The target was a dehydrogenase from Algoriphagus, or possibly a single domain of that protein. Its binding site combined strands, adjoining loops and a short stretch of helix, and took in the C-terminal end of the chain.

Target sequence: MKYLIVFFMMALMAVPEGKSQTSNDRELISKTVQLYFDGMMQRDKAKLRQAFIPEARLIGYRGEDFTLTTFDTWAEATTKGEPRNPAVHKNEIVSIRVQGNAASVETELYWPGIYYYDFLTLMKIDGVWKIVNKSWSEKLL

The binder was a nanobody (VHH) that started as: QLQLVESGGGLVQAGGSMRLSCAASRNIIGLIMGWHRQAPGKQRELVAKIYSKETIYADSVKGRFTISRDNTKNTVYLQMNSLKVEDTAVYYCAATDPFLDETYWGQGTQVTVSS

Predicted complex (target, then binder):
Amino acid sequence: MKYLIVFFMMALMAVPEGKSQTSNDRELISKTVQLYFDGMMQRDKAKLRQAFIPEARLIGYRGEDFTLTTFDTWAEATTKGEPRNPAVHKNEIVSIRVQGNAASVETELYWPGIYYYDFLTLMKIDGVWKIVNKSWSEKLL
Amino acid sequence: QLQLVESGGGLVQAGGSMRLSCAASRNIIGLIMGWHRQAPGKQRELVAKIYSKETIYADSVKGRFTISRDNTKNTVYLQMNSLKVEDTAVYYCAATDPFLDETYWGQGTQVTVSS
Repeated sequence: MKYLIVFFMMALMAVPEGKSQTSNDRELISKTVQLYFDGMMQRDKAKLRQAFIPEARLIGYRGEDFTLTTFDTWAEATTKGEPRNPAVHKNEIVSIRVQGNAASVETELYWPGIYYYDFLTLMKIDGVWKIVNKSWSEKLL
Repeated sequence: QLQLVESGGGLVQAGGSMRLSCAASRNIIGLIMGWHRQAPGKQRELVAKIYSKETIYADSVKGRFTISRDNTKNTVYLQMNSLKVEDTAVYYCAATDPFLDETYWGQGTQVTVSS
């Protein structure tokens, strides 16, 4: 009996995958950001609604115009048309930073003729990570 | 649907100048605007493009050509200076909407540079 307890405790100490709440949160945040990518690529508003809160704002320069766009207006615009061609679009997560129920994510989008660098702010709301704000920069390619 | 109409082409002597205009049927904010050209028997090539205050030029036209835009007039310009016979081509206005993943083309305007 004592040897089985000691062996079991040593086996637990040998499991190094100490997935903290932060490590699990990084995986969940990555899934939310993938819904953002897939929603844009597939023209899928339902995926975008799953990734964003409805009150989210998209704030940044569009060319020389400083714009503040509601989620609904932005989602309508980016989901018009046929699915985007994955052979000429590249979307990547650059970094994820998590602190408690708040996070920031940086992404790169290489699209035809234009490059975007995103700054996404996320909150964990009722156990689900949601994008609450997007700002970005643009570069002509 | 976006319509693009070029104007300003014609005949000019080598060393001369010419300005092309491209009028768009709607707001061009958020669009990548550009000029392409196609000489007889050649592939269409980029000449210049503009987005916001950023510009990209083909090496063959750098320092001689200037692209500009007037968002209030929905118009894009190509100022062509120090023209060479090799600049002879049909010049096309193009607009790319990254949200629609679509490129729209004008009908083209002929530019002929005589020696």

Residues are numbered sequentially along each chain, not by an antibody scheme. All structures and binding outcomes described here were computed, and none was measured.

At the start, the binder's CDR2 lay against the target's G63, E64, I114, E138, L140 and L141. CDR3 reached R43, R62, T78, K80 and R84, while CDR1 touched D65, G113 and L140. Each mutant was made from, and compared with, the working design, meaning the best design up to that point.

## Mutant 1: F99M

F99M in CDR3 was predicted to improve binding. Both residues made backbone hydrogen bonds to the target's R43 and R84, but phenylalanine lay against R62 and T78, whereas methionine settled on A77 and T78. The flexible side chain may have fitted this helix better. F99M entered the working design.

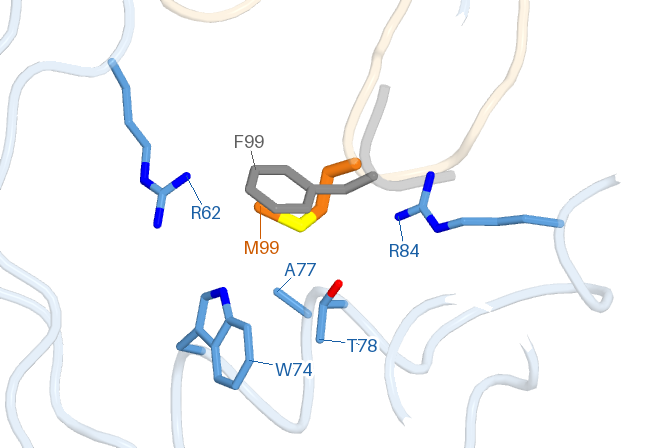
F99M is shown with the old side chain in gray, the new one in orange, and target residues R62, W74, A77, T78 and R84 in blue. The close-ups each come from a single predicted structure, whose polar contacts are dashed; the description keeps to bonds found in a majority of the models.

## Mutant 2: E54F

With E54F in CDR2, computed binding went down sharply. Phenylalanine kept glutamate's contacts with the target's K139 and L140 but lost the hydrogen bond to the L140 backbone. Covering a backbone group with a ring that cannot pair with it was probably costly, even though the binder's S52 gained a hydrogen bond to the target's G63 backbone. E54 was retained.

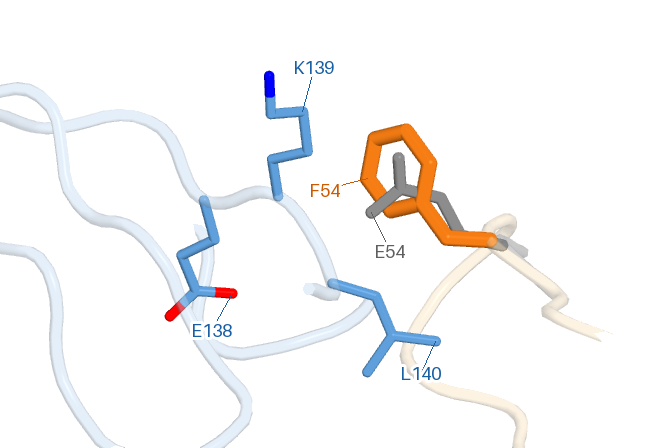
E54F is shown beside target residues E138, K139 and L140.

## Mutant 3: I32L

The modelled interaction got weaker with I32L in CDR1, and the mutation was dropped. Leucine touched the target's G113 and L140 just as isoleucine had, so the contacts did not explain the loss.

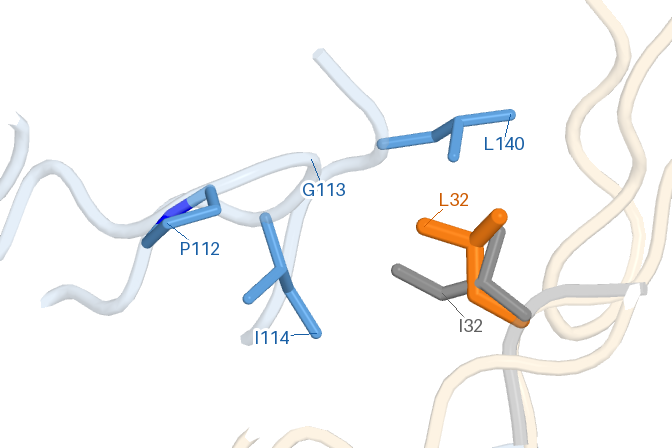
I32L is shown with target residues P112, G113, I114 and L140.

## Mutant 4: S52T

S52T in CDR2 was predicted to be harmful. Serine and threonine both rested on the target's G63, but in the mutant the binder's I29 lost contact with the target's D65. The extra methyl group may have shifted how the loops sat. Serine stayed.

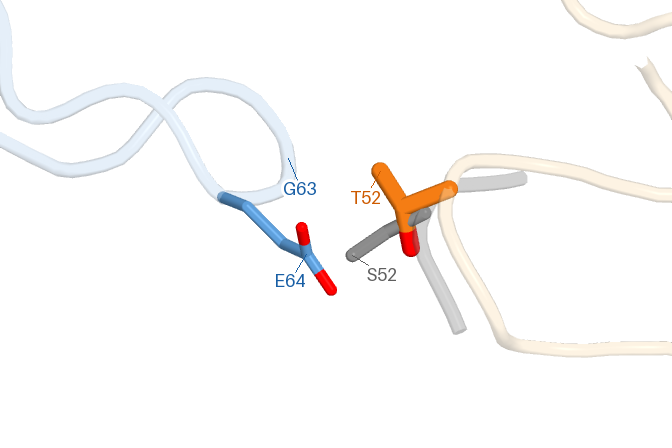
S52T is shown next to target residues G63 and E64.

## Mutant 5: Y51F+L100Y+D101Y

Y51F+L100Y+D101Y was predicted to destabilize the complex greatly and was discarded. Beforehand, Y51 in CDR2 had hydrogen-bonded to the target's E138 and G63 backbone. In CDR3, L100 had leaned on the target's K80, and D101 had only grazed the area around R84 and H89. The mutant could not be placed reliably on the target. Removing the Y51 hydroxyl or adding rings to CDR3 could have been responsible, but these effects were not separated.

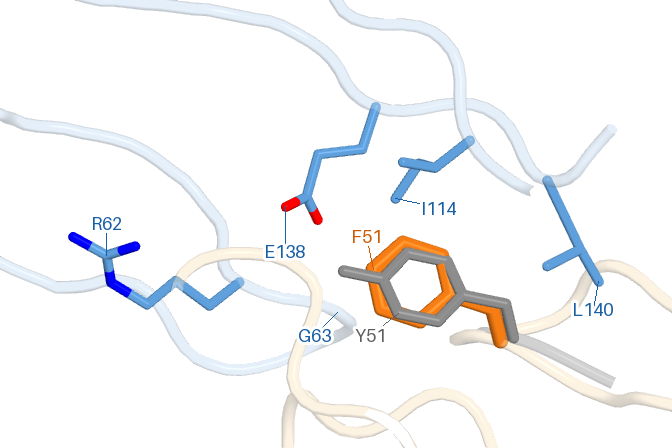
Y51F is shown among target residues R62, G63, I114, E138 and L140.

## Mutant 6: S52G+T96S+M99F

S52G+T96S+M99F left computed binding about the same. Glycine loosened the contact between position 52 and the target's G63, and neither threonine nor serine at CDR3 position 96 had a steady partner. F99 kept the backbone hydrogen bonds while trading the target's T78 for R62. The other mutations may have offset the return to phenylalanine, although the contacts did not show how. The working design was unchanged.

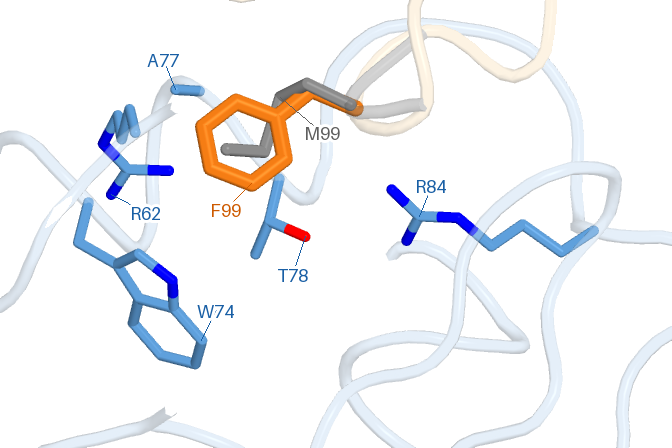
M99F is shown with target residues R62, W74, A77, T78 and R84.

## Mutant 7: Y51L

Y51L was predicted to impair binding. Leucine preserved the packing against the target's I114, E138 and L140, but no longer reached G63 and made neither of tyrosine's hydrogen bonds. This suggested that hydrophobic contact supplied only part of what the position needed. Y51 was kept.

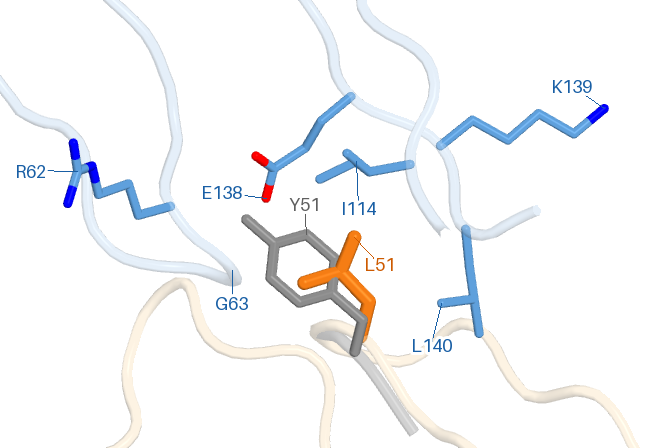
Y51L is shown with target residues including G63, I114, E138 and L140.

## Mutant 8: D101E

Computed binding went up with D101E in CDR3. Aspartate had hardly met the target, whereas glutamate lay against R84 and H89, forming a salt bridge with the arginine and a hydrogen bond with the histidine. One extra methylene apparently brought the same charge within reach of both. Elsewhere, the binder's I32 lost contact with the target's G113, and the binder's P98 lost its backbone hydrogen bond to R84. D101E joined F99M in the working design.

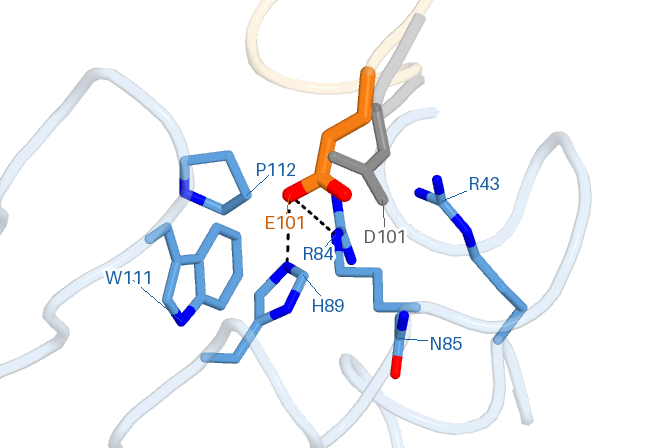
D101E is shown with target residues including R43, R84, H89 and P112.

## Mutant 9: E54Q

E54Q was predicted to be harmless but brought no clear gain, so it was not adopted. Glutamine retained the contacts with the target's K139 and L140, including the hydrogen bond to the L140 backbone, and added one to the E138 backbone. Taken with E54F, this suggested that hydrogen bonding mattered more here than negative charge.

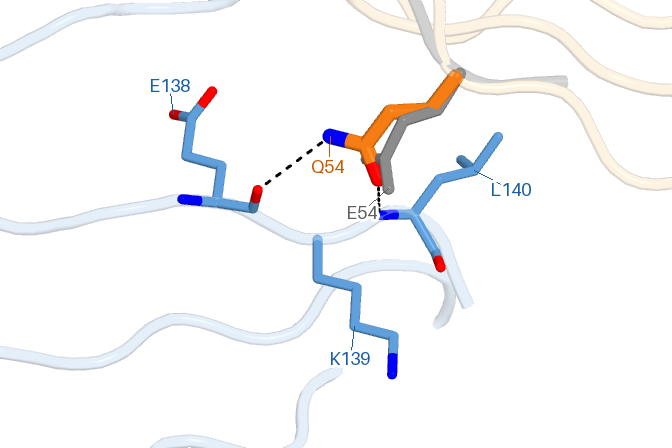
E54Q is shown beside target residues E138, K139 and L140.

## Mutant 10: K53H+I56L+E101Y

The modelled interaction got much weaker with K53H+I56L+E101Y, and none of these mutations was kept. In CDR2, K53 had touched the target's E64 and I56 had covered L140 and L141, while E101 in CDR3 had paired with the target's R84 and H89. No dependable binding geometry emerged for the mutant. Tyrosine could not have preserved the salt bridge, but either CDR2 mutation may also have contributed.

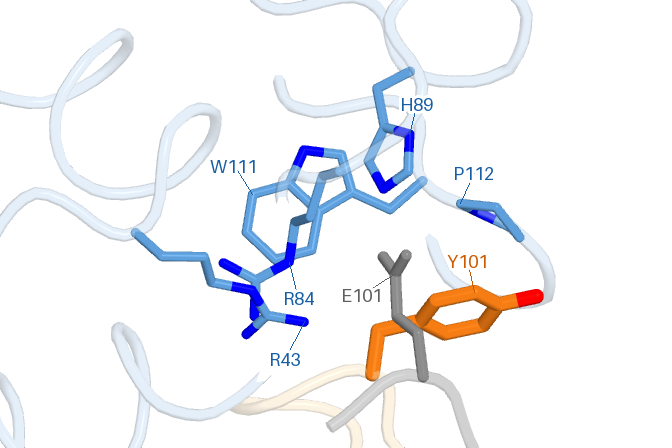
E101Y is shown with target residues R43, R84, H89, W111 and P112.

## Mutant 11: I50Y+Y51N+P98I

I50Y+Y51N+P98I was predicted to be very harmful and was set aside. Position 50 remained at the fringe of the target's L140, and position 98 in CDR3 moved from the target's I114 to R62. Asparagine at 51 only skimmed the surface that tyrosine had packed against and bonded to, and other binder contacts around the target's G63 and E64 were rearranged. Losing Y51 was a plausible cause, given Y51L, though its share was unknown.

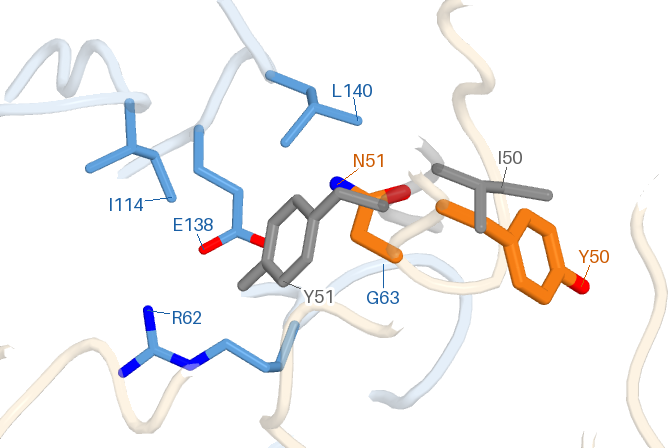
Y51N and I50Y are shown with target residues R62, G63, I114, E138 and L140.

## Mutant 12: I29S

Computed binding held roughly steady with I29S in CDR1. Isoleucine's packing against the target's D65 gave way to a hydrogen bond from serine. A hydroxyl suits a carboxylate, but here it seemed only to make up for the lost packing. The working design kept I29.

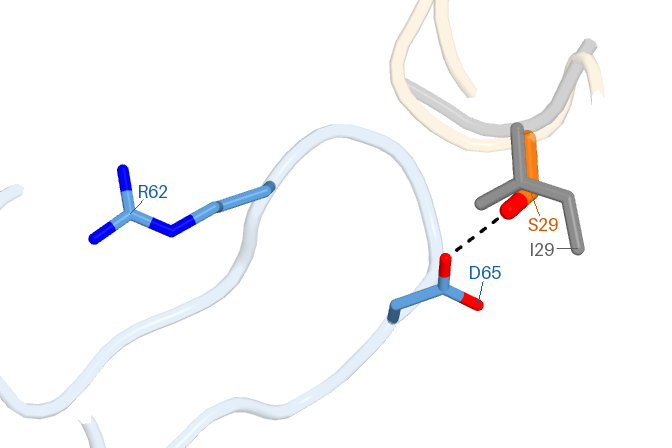
I29S is shown near target residues R62 and D65.

## Mutant 13: S52G

S52G alone was predicted to be neutral and was not taken forward. Serine had rested on the target's G63, while glycine merely brushed G63 and E64. The serine contact probably contributed little, or glycine's backbone freedom compensated for its loss.

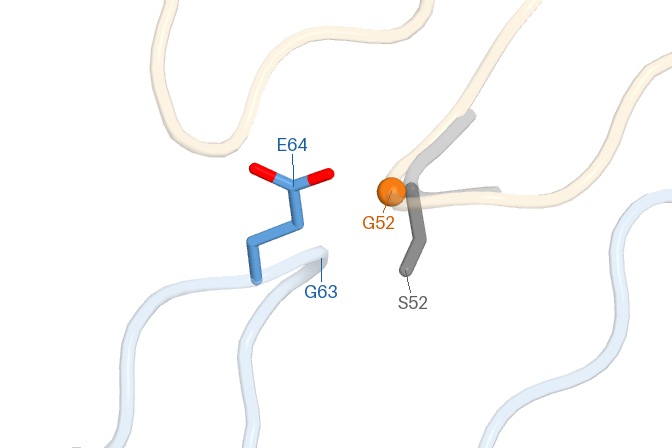
S52G is shown next to target residues G63 and E64.

## Mutant 14: Y51R

Y51R was predicted to destabilize the complex. Arginine still lay against the target's G63, I114 and L140 and formed a salt bridge with E138, and the binder's S52 gained contact with the target's E64. However, the hydrogen bond to the G63 backbone disappeared, as it had with leucine. A charge pair apparently could not replace tyrosine's rigid ring and bridging hydroxyl, and Y51 stayed.

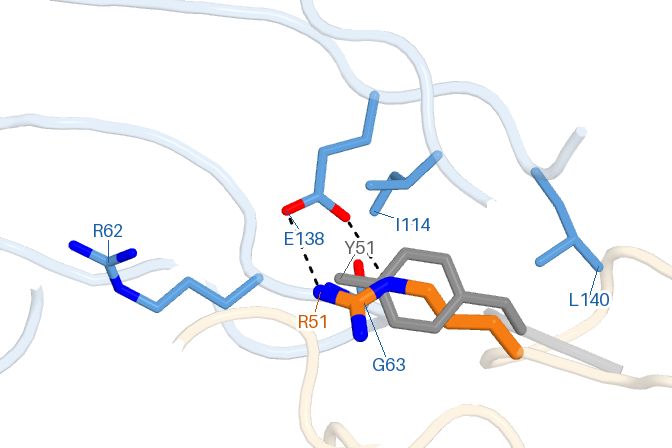
Y51R is shown among target residues R62, G63, I114, E138 and L140.

## Mutant 15: E54L+I56V+L100Y

Computed binding fell steeply with E54L+I56V+L100Y, which was rejected. L54 lost the hydrogen bond to the target's L140 backbone, and the shorter V56 touched L140 but no longer L141. Y100 kept its backbone hydrogen bond to the target's R43 and its contact with K80, and also reached A77. The losses along the target's C-terminus offered a likely explanation, but no single mutation could be blamed.

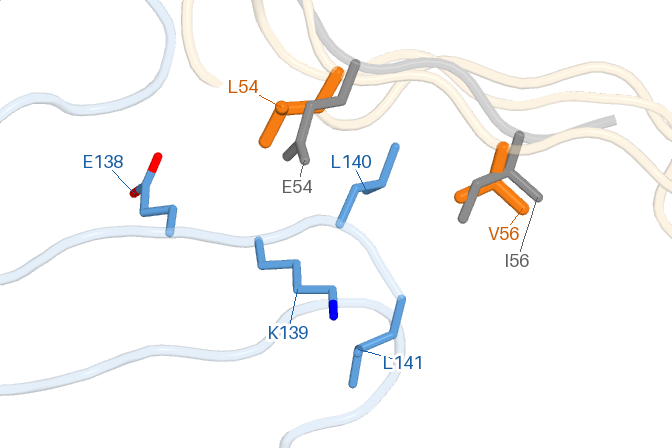
E54L and I56V are shown with target residues E138, K139, L140 and L141.

## Mutant 16: I56T

I56T was predicted to impair binding severely. Isoleucine had sat against the target's L140 and L141, whereas the threonine mutant gave no trustworthy arrangement of the complex. A smaller, polar side chain was presumably a poor partner for these leucines. I56 was retained.

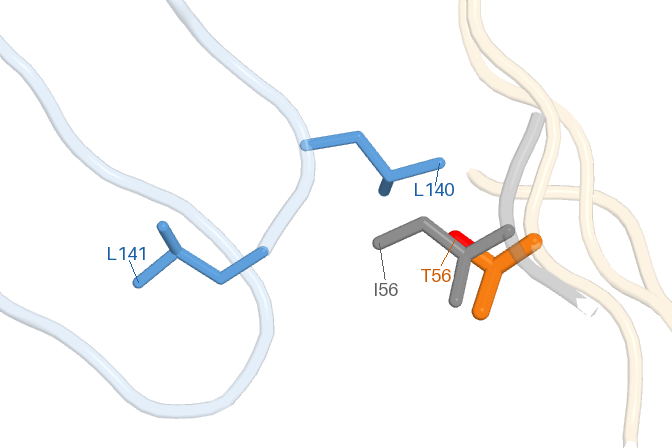
I56T is shown beside target residues L140 and L141.

## Mutant 17: E101W

E101W made the modelled interaction far weaker and was discarded. Glutamate had formed a salt bridge with the target's R84 and a hydrogen bond with H89, but with tryptophan the binder's placement became too uncertain to read contacts. Lost charge, added bulk or both were likely responsible.

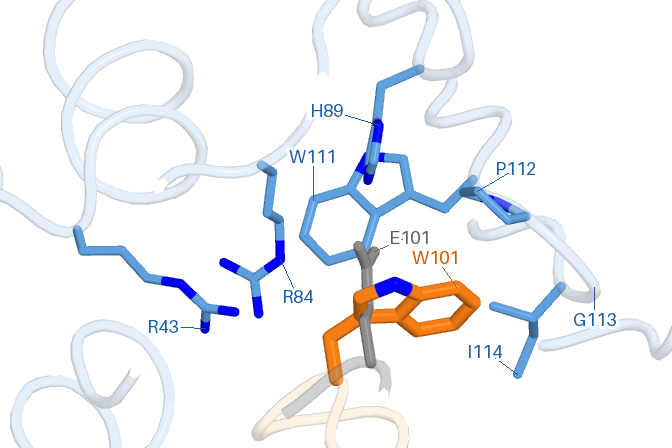
E101W is shown with target residues including R43, R84, H89, W111 and P112.

## Mutant 18: I29S+S52G+T96F

I29S+S52G+T96F was predicted to stabilize the complex and became the working design. As before, S29 exchanged packing for a hydrogen bond to the target's D65, and G52 had only faint contact with G63 and E64. Where T96 had lacked a steady partner, F96 lay against the target's P112, and aromatic rings often pair well with proline. Since I29S and S52G had each been neutral alone, T96F was the likeliest source of the gain. It was never tried by itself, however, so a joint effect remained possible.

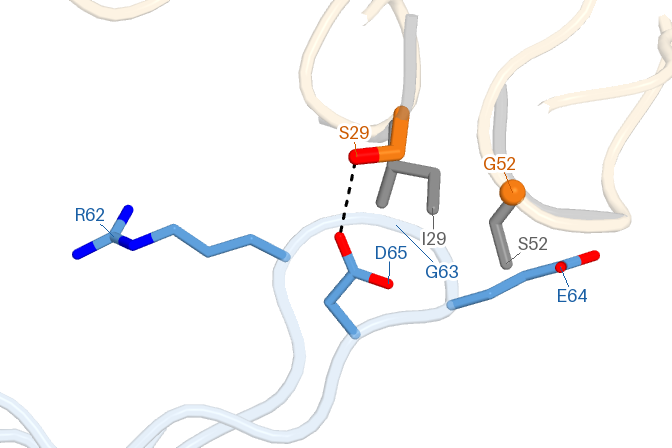
I29S and S52G are shown with target residues R62, G63, E64 and D65.

## The final design and what the predictions favored

The best design overall was mutant 18, which carried I29S+S52G+T96F+F99M+D101E relative to the start. Its computed binding was far stronger than that of the starting nanobody, and its interface was modelled with confidence.

Final sequence: QLQLVESGGGLVQAGGSMRLSCAASRNISGLIMGWHRQAPGKQRELVAKIYGKETIYADSVKGRFTISRDNTKNTVYLQMNSLKVEDTAVYYCAAFDPMLEETYWGQGTQVTVSS

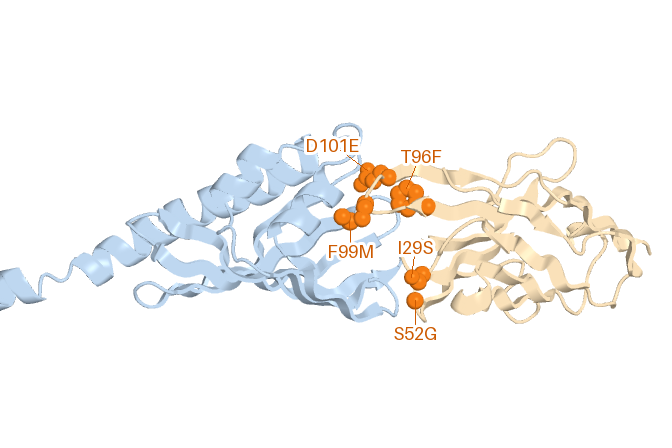
The whole final complex is shown with the target in pale blue, the binder in pale orange, and side chains that differ from the start as orange spheres.

In CDR2, the predictions favored keeping the residues that met the target's C-terminal stretch. Tyrosine was preferred at 51, where it packed against I114 and L140 and linked the G63 backbone to E138. Position 54 suited glutamate or glutamine, each able to hydrogen-bond to the L140 backbone, and position 56 suited a hydrophobic isoleucine spanning L140 and L141. The binder's K49 also engaged these leucines but was never varied.

In CDR3, they favored methionine at 99 against the target's A77 and T78, and glutamate at 101, an acid long enough to reach R84 and H89. Phenylalanine at 96, against the target's P112, was favored in the company of S29 and G52. The backbone at binder positions 99 and 100 supplied further hydrogen bonds to the target's R43 and R84.

There was some freedom at binder position 29, which accepted isoleucine or serine, and at 52, which accepted serine or glycine. The predictions argued against leucine at 32, threonine at 52, and leucine or arginine at 51. Among single mutations, they argued most strongly against a large aromatic residue at 54 or 101 and a small polar one at 56.